Design review of a minibinder for a Citrobacter freundii gp53-like domain-containing protein

The starting design was a 93-residue helical minibinder that could not be placed with confidence on its target, a gp53-like domain-containing protein from Citrobacter freundii. All structures and binding outcomes here were computed rather than measured.

Target sequence: GNDIASLTPGNNFFKGKLTAETSLQVGSTCILATDGNLTGSKWGGWLDAFMKDGMSTDGNGLWWDAFSSQLQFRVGDWNIPDAAGGAGTSVTFPKAFKNGCLMVIPVPGNGGAAQQIGSQSYSSSGAVLQKGASDNSPRSGKYLAIGY

Starting design: DDDFLDSILKQIKSIKNPRKMMLLLIILIAIIAQRQQQQQRGGDDEDDEIFEEIQELLQRLLDALMKGGGNSPEMKDLIEELIRLIERFFRRH

Predicted structure:
């Protein structure tokens, strides 16, 4: 049988399949797009961006903003070329945290498997990492930072 | 709680959902924090060896994430190795 549409100033319904050539729009801002994405104010724009675990990289490191940037991760390199015990270095995150940094975890690389390395301080844009007072060798590695 | 951790580890073994990387990273943060507490109290040599292996694999994981954004073929192998080490670490505790 044929599909029948009844359009009135109130409720409208379609008994069969409704096909839209481009997109469906509700009001001025809510759109179901042809790729299946949905825009809406409830998630601050496009739904895939709100839900997506997008990771980005450049020459300075990796950043990951999840849940509409409610939980953010930063990954980068650190290098302490100064052999003196207690030496440290400053790192700049590849992208600043939106509101602040909660924690920075240095992860030692080679040659220092038993090394203690910590974050002396941190901010939304970077951290100071410091090796142990008894560690008299240059060290390097990665860091993982968490923020919001 | 052992049932909660077992559930999380099983979810991480599935690499179909990138959000499971966040769960792995949270577990690794907890292990690092626990090791810092153990170092204050005097550590166990076997726990120190497992922790060092975890740190080496975490270094490789973070490097692979920076280079490949989580989609490289090596990522699955690294995650599986890390899960085995995490299970070994918690089996001792």
């Amino acid at each position: 049988g044929n599909d029948i549409a009844s359009l009135t100033p109130g409720n409208n319904f379609f008994k069969g399949k409704l096909t839209a050539e481009t997109s469906l729009q509700v009001g001025s801002t809510c759109i179901l797009a042809t790729d299946g994405n949905l825009t809406g104010s409830k998630w601050g724009g496009w739904l895939d961006a709100f839900m997506k675990d997008g990771m980005s990289t450049d020459g300075n490191g990796l950043w990951w903003d999840a849940f509409s940037s409610q939980l953010q991760f930063r990954v980068g390199d650190w290098n302490i070329p100064d052999a003196a015990g207690g030496a440290g270095t400053s790192v700049t995150f590849p992208k600043a945290f939106k509101n602040g940094c909660l924690m920075v975890i240095p992860v030692p690389g080679n040659g220092g498997a038993a090394q203690q390395i910590g974050s002396q301080s941190y901010s939304s844009s970077g951290a100071v990492l410091q090796k142990g007072a008894s560690d008299n060798s240059p060290r390097s590695g990665k860091y993982l930072a968490i923020g919001y | 709680d052992d049932d909660f951790l077992d559930s999380i580890l099983k979810q991480i073994k599935s690499i179909k959902n990138p959000r499971k990387m966040m769960l792995l990273l949270i577990i690794l943060i907890a292990i690092i924090a626990q090791r810092q507490q153990q170092q204050q109290r005097g550590g166990d040599d076997e726990d120190d060896e497992i922790f060092e292996e975890i740190q080496e694999l975490l270094q490789r994981l973070l490097d692979a994430l920076m280079k490949g954004g989580g989609n490289s073929p090596e990522m699955k192998d690294l995650i599986e190795e890390l899960i085995r080490l995490i299970e070994r670490f918690f089996r001792r505790h």

Each variant was made from the baseline, the best design up to that point. Residues belong to the binder unless identified as the target's.

1. I29K and Q59E put charges into helices 2 and 3, where the old residues had no assignable contacts: predicted binding deteriorated versus the baseline. The variant also lacked a reliable pose, leaving the loss unexplained, and was dropped.

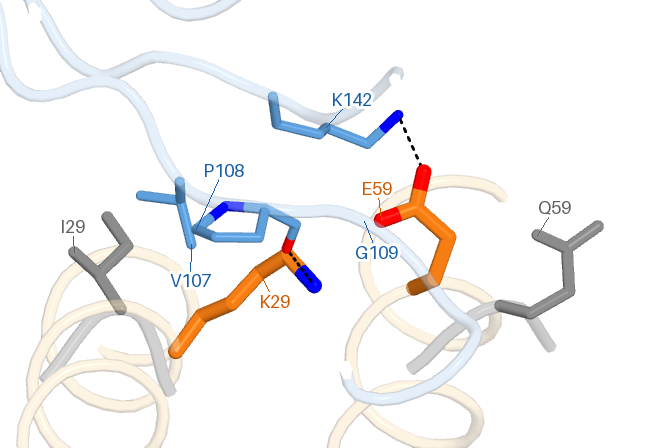
Q59E and I29K near target V107, P108, G109 and K142, with the old binder laid onto the new pose, old side chains gray, new ones orange and target residues blue. Here and below, any dashes link polar atoms that lie close in one sampled model; only those that persist from model to model count as bonds in the text.

2. With M22L and Q55R introduced into helices 2 and 3 of the same unplaced design, predicted affinity fell. No dependable placement emerged to show why, and neither replacement was kept.

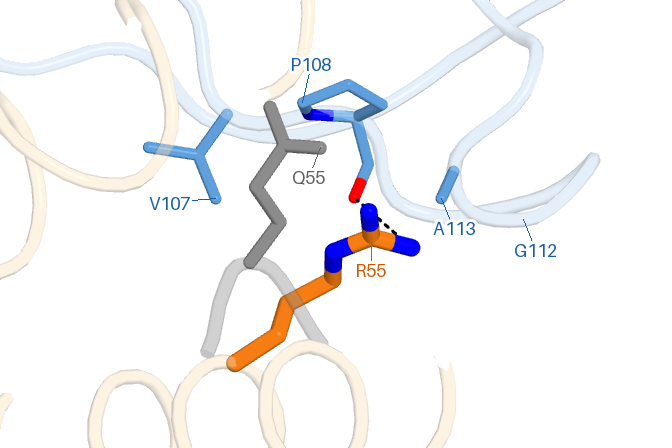
Q55R beside target V107, P108, G112 and A113.

3. After Q55Y alone replaced that glutamine with an aromatic residue, the binder was predicted to hold the target more loosely than the baseline did. Its position remained uncertain, and the starting design stood.

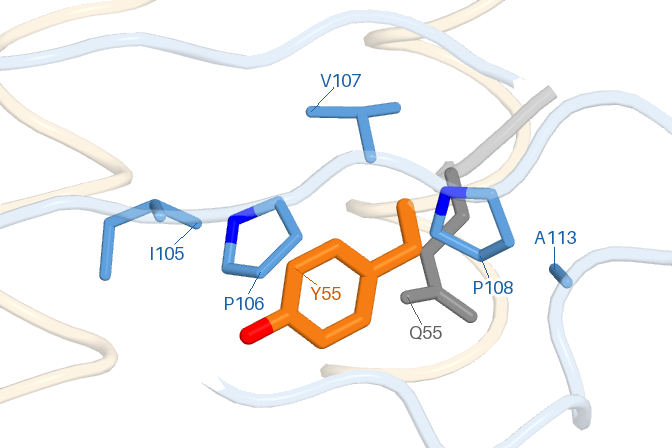
Q55Y with target I105, P106, V107, P108 and A113.

4. Following Q55N, which shortened the same side chain by one methylene, predicted affinity increased over the baseline. The binder now took a defined pose, with N55 hydrogen-bonding to the backbone of target P108 and resting against target P108 and A113. A short polar group probably fitted this backbone better than longer or bulkier ones. This variant became the baseline.

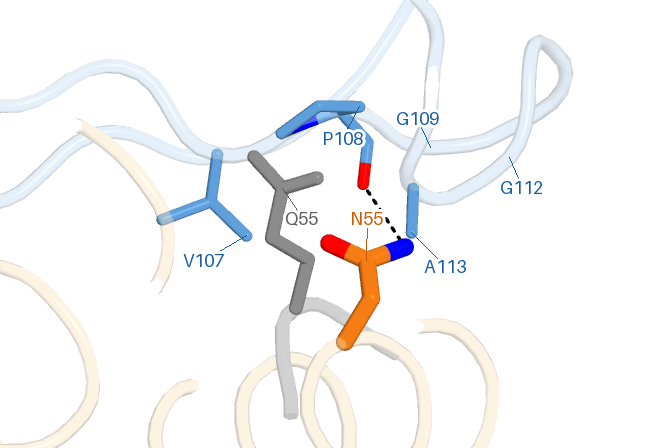
Q55N among target V107, P108, G109, G112 and A113.

5. D48N removed a charge from a helix 3 residue with no consistent target contact: predicted binding held steady. N48 found no lasting partner either, which likely explained the indifference. D48 stayed.

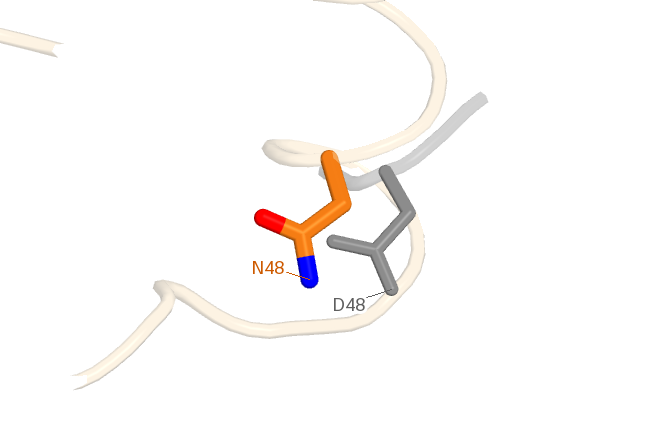
D48N, with no target residue near enough to draw.

6. With L65F introduced in helix 3, where leucine had only grazed target T57 and L62, predicted affinity fell sharply. The pose became uncertain, perhaps because there was no room for a rigid ring. L65 was retained.

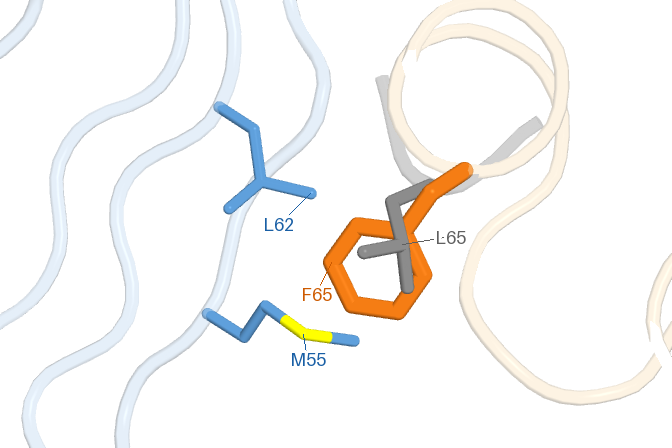
L65F near target M55 and L62.

7. K20M replaced a helix 2 lysine that formed a salt bridge with target D53, while E56K reversed a helix 3 charge with no regular partner. The binder was predicted to hold on more loosely than the baseline and could no longer be placed reliably. Losing the salt bridge was a plausible cause, though not an isolated one. Both were discarded.

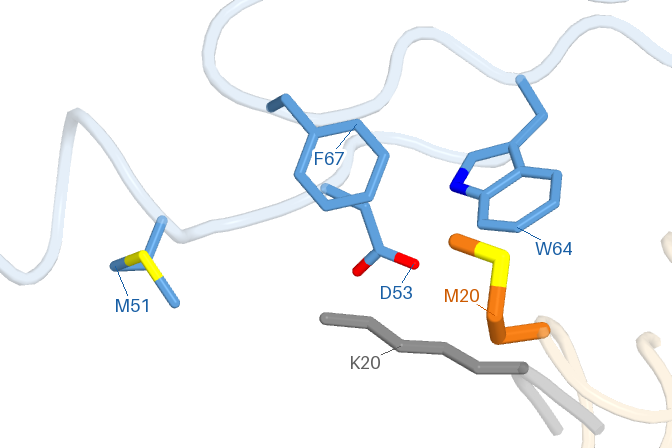
K20M with target M51, D53, W64 and F67.

8. A30W enlarged a helix 2 alanine lying against target I105, and L62V shortened a helix 3 leucine touching target V75, V107 and K142. Predicted affinity decreased greatly, and the defined pose was lost. Crowding at position 30 or a cavity at 62 could have been responsible. The baseline stood.

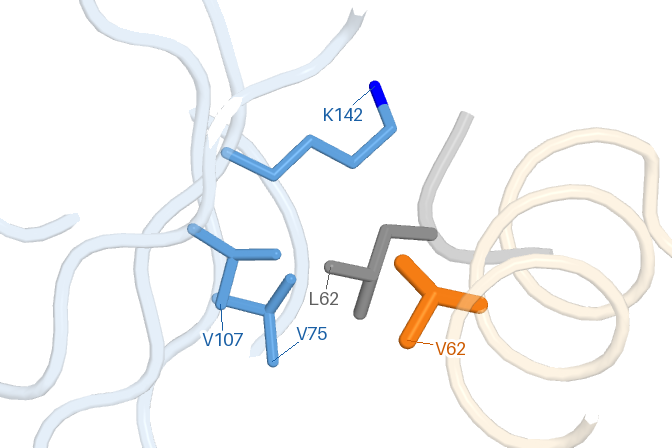
L62V beside target V75, V107 and K142.

9. F51I and Q59N altered helix 3, where F51 had brushed target A113, and Q59 had hydrogen-bonded to the backbone of target V107 and P108 and touched target V107 and G109. Predicted binding improved over the baseline. I51 settled against target A113, while N59 kept both hydrogen bonds, added one to the backbone of target K142, and contacted target G109, G141 and K142. The binder shifted: R19 and M22 reached target W64 and I26 reached target F73, while I27 left target F73, and A30 and Q34 left target I105. The shorter amide may have drawn the helix closer, but the two effects could not be separated. Both were carried forward.

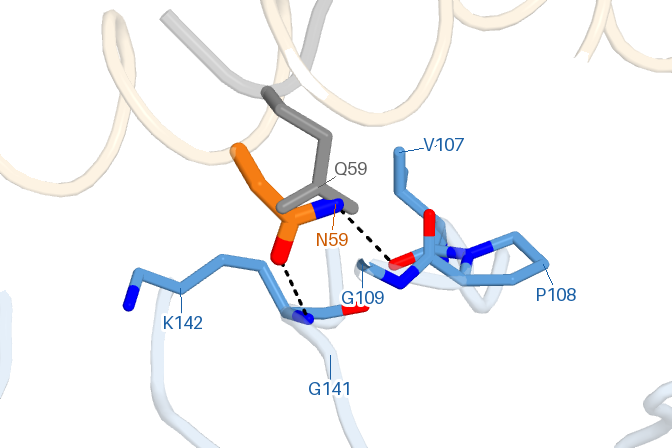
Q59N among target V107, P108, G109, G141 and K142.

10. N55S and L58I changed two helix 3 residues lying on target V107, with N55 also touching target P108. With these introduced, predicted affinity rose. S55 made the hydrogen bond to the target P108 backbone that N55 had by then lost, I58 stayed on target V107, and M22 gained target M55. Serine may have suited the shifted pose, or isoleucine may have packed better. Both entered the baseline.

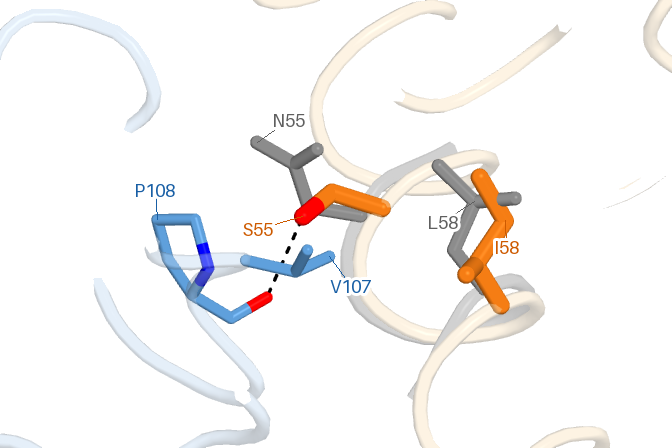
N55S and L58I beside target V107 and P108.

11. R19N, I29L and L62W changed three contacts: R19 with target W64, I29 with target I105, V107 and L144, and L62 with target V75 and K142. The binder was predicted to hold on far more loosely, with no trustworthy pose. Together with variant 8, this suggested that position 62 needed leucine's size, although other replacements accompanied it both times. None was kept.

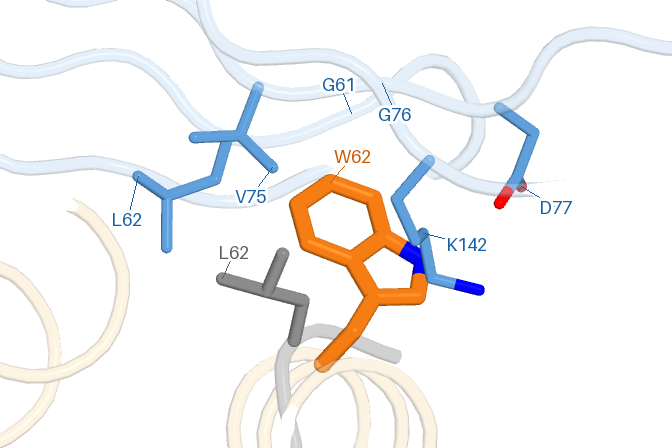
L62W with target G61, L62, V75, G76, D77 and K142.

12. E56I and G68Y replaced helix 3 residues that had only skimmed the target, E56 along its P108 to G111 loop and G68 at its T57. Predicted affinity was maintained. I56 still brushed target P108 and G109, and Y68 made no persistent contact, so both positions seemed peripheral. The baseline was unchanged.

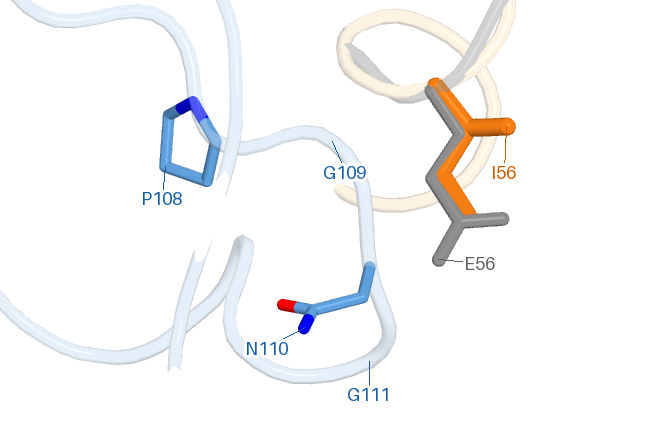
E56I alongside target P108, G109, N110 and G111.

13. I26V trimmed a helix 2 residue touching target F73 and L144, and G70M replaced a loop glycine with no stable contact: predicted binding improved. V26 kept both partners, M70 found none, and M66 moved from target V75 to target L62. Valine may have allowed closer seating, but the contacts did not settle which replacement helped. Both were adopted.

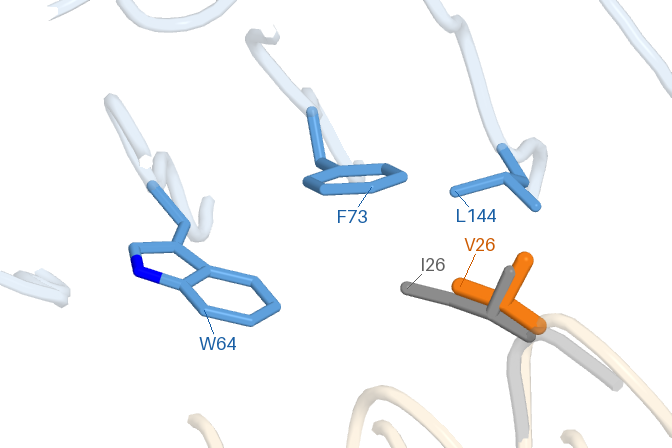
I26V near target W64, F73 and L144.

14. R19S removed an arginine lying across target K52, M55 and W64, and D63Y removed a helix 3 aspartate that paired with target K142 while sitting near the like charge of target D77. With these introduced, predicted affinity fell steeply, and the placement became unreliable. Lost packing, the lost salt bridge or tyrosine's bulk probably outweighed any relief of repulsion. Both were dropped.

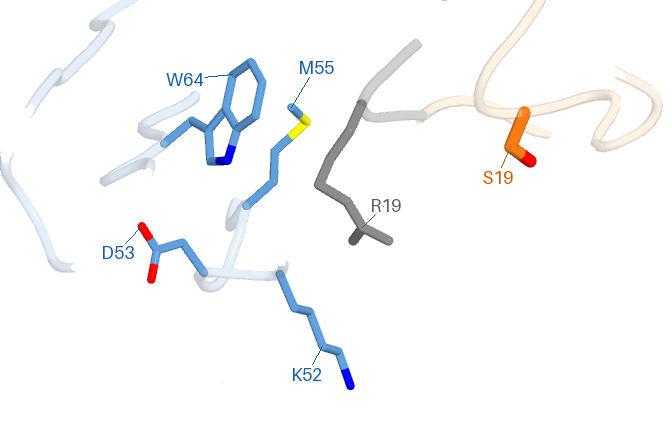
R19S with target K52, D53, M55 and W64, the variant laid onto the earlier design's pose.

15. I27V, S55N and G68M came together; S55 had hydrogen-bonded to the backbone of target P108, while I27 in helix 2 and G68 had no sustained contacts. The binder was predicted to hold on more tightly than the baseline. N55 rested on target V107 without that bond, and V27 and M68 remained unengaged. R19 gained packing and a salt bridge with target D53 while leaving target K52, M22 left target V75, and E56 left target G109. The salt bridge may have supplied the gain, but no single replacement could be credited. All three were kept.

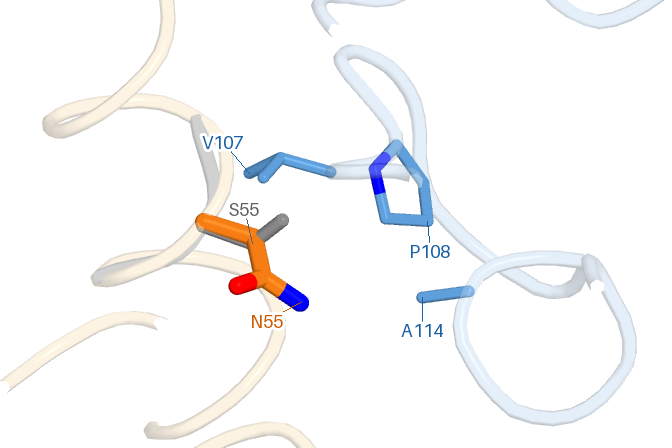
S55N beside target V107, P108 and A114.

Variant 15 was the best overall, with a confidently modelled interface and far better predicted binding than the start. It carried I26V, I27V, F51I, Q55N, L58I, Q59N, G68M and G70M.

Final design: DDDFLDSILKQIKSIKNPRKMMLLLVVLIAIIAQRQQQQQRGGDDEDDEIIEEINELINRLLDALMKMGMNSPEMKDLIEELIRLIERFFRRH

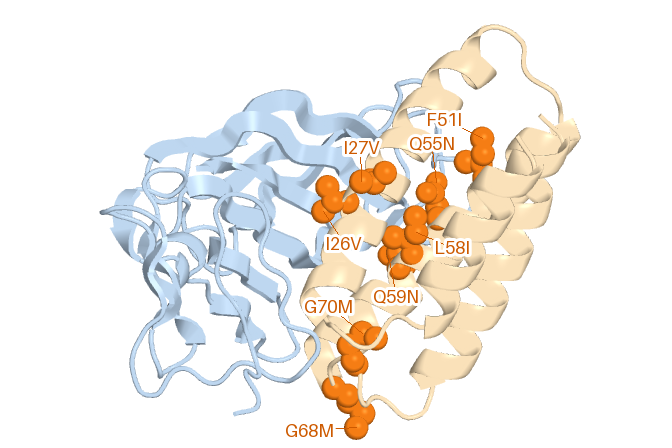
The final complex, with the target pale blue, the binder pale orange and side chains differing from the start as orange spheres.

The predictions favored two helices covering the target's hydrophobic strands with medium-sized nonpolar side chains. On helix 2, M22 covered target M55, L62 and W64, L23 also met target W64, V26 sat on target F73 and L144, and I29 on target I105, V107 and L144. On helix 3, I58 met target V107, and L62 met target V75 and K142.

Around that core, they favored short polar residues beside the target's loop backbone: asparagine or serine at 55, and asparagine at 59. Complementary charges flanked the site, R19 pairing with target D53 and D63 with target K142. M66 added backbone hydrogen bonds to target T57 and G59, and K67 lay against the latter.

The predictions argued most directly against aromatic residues at 55 and 65. Less certainly, because the replacements came in groups, they disfavored resizing L62, enlarging A30, placing charges at 29, 55 or 59, and removing the charged side chains at 19, 20 or 63.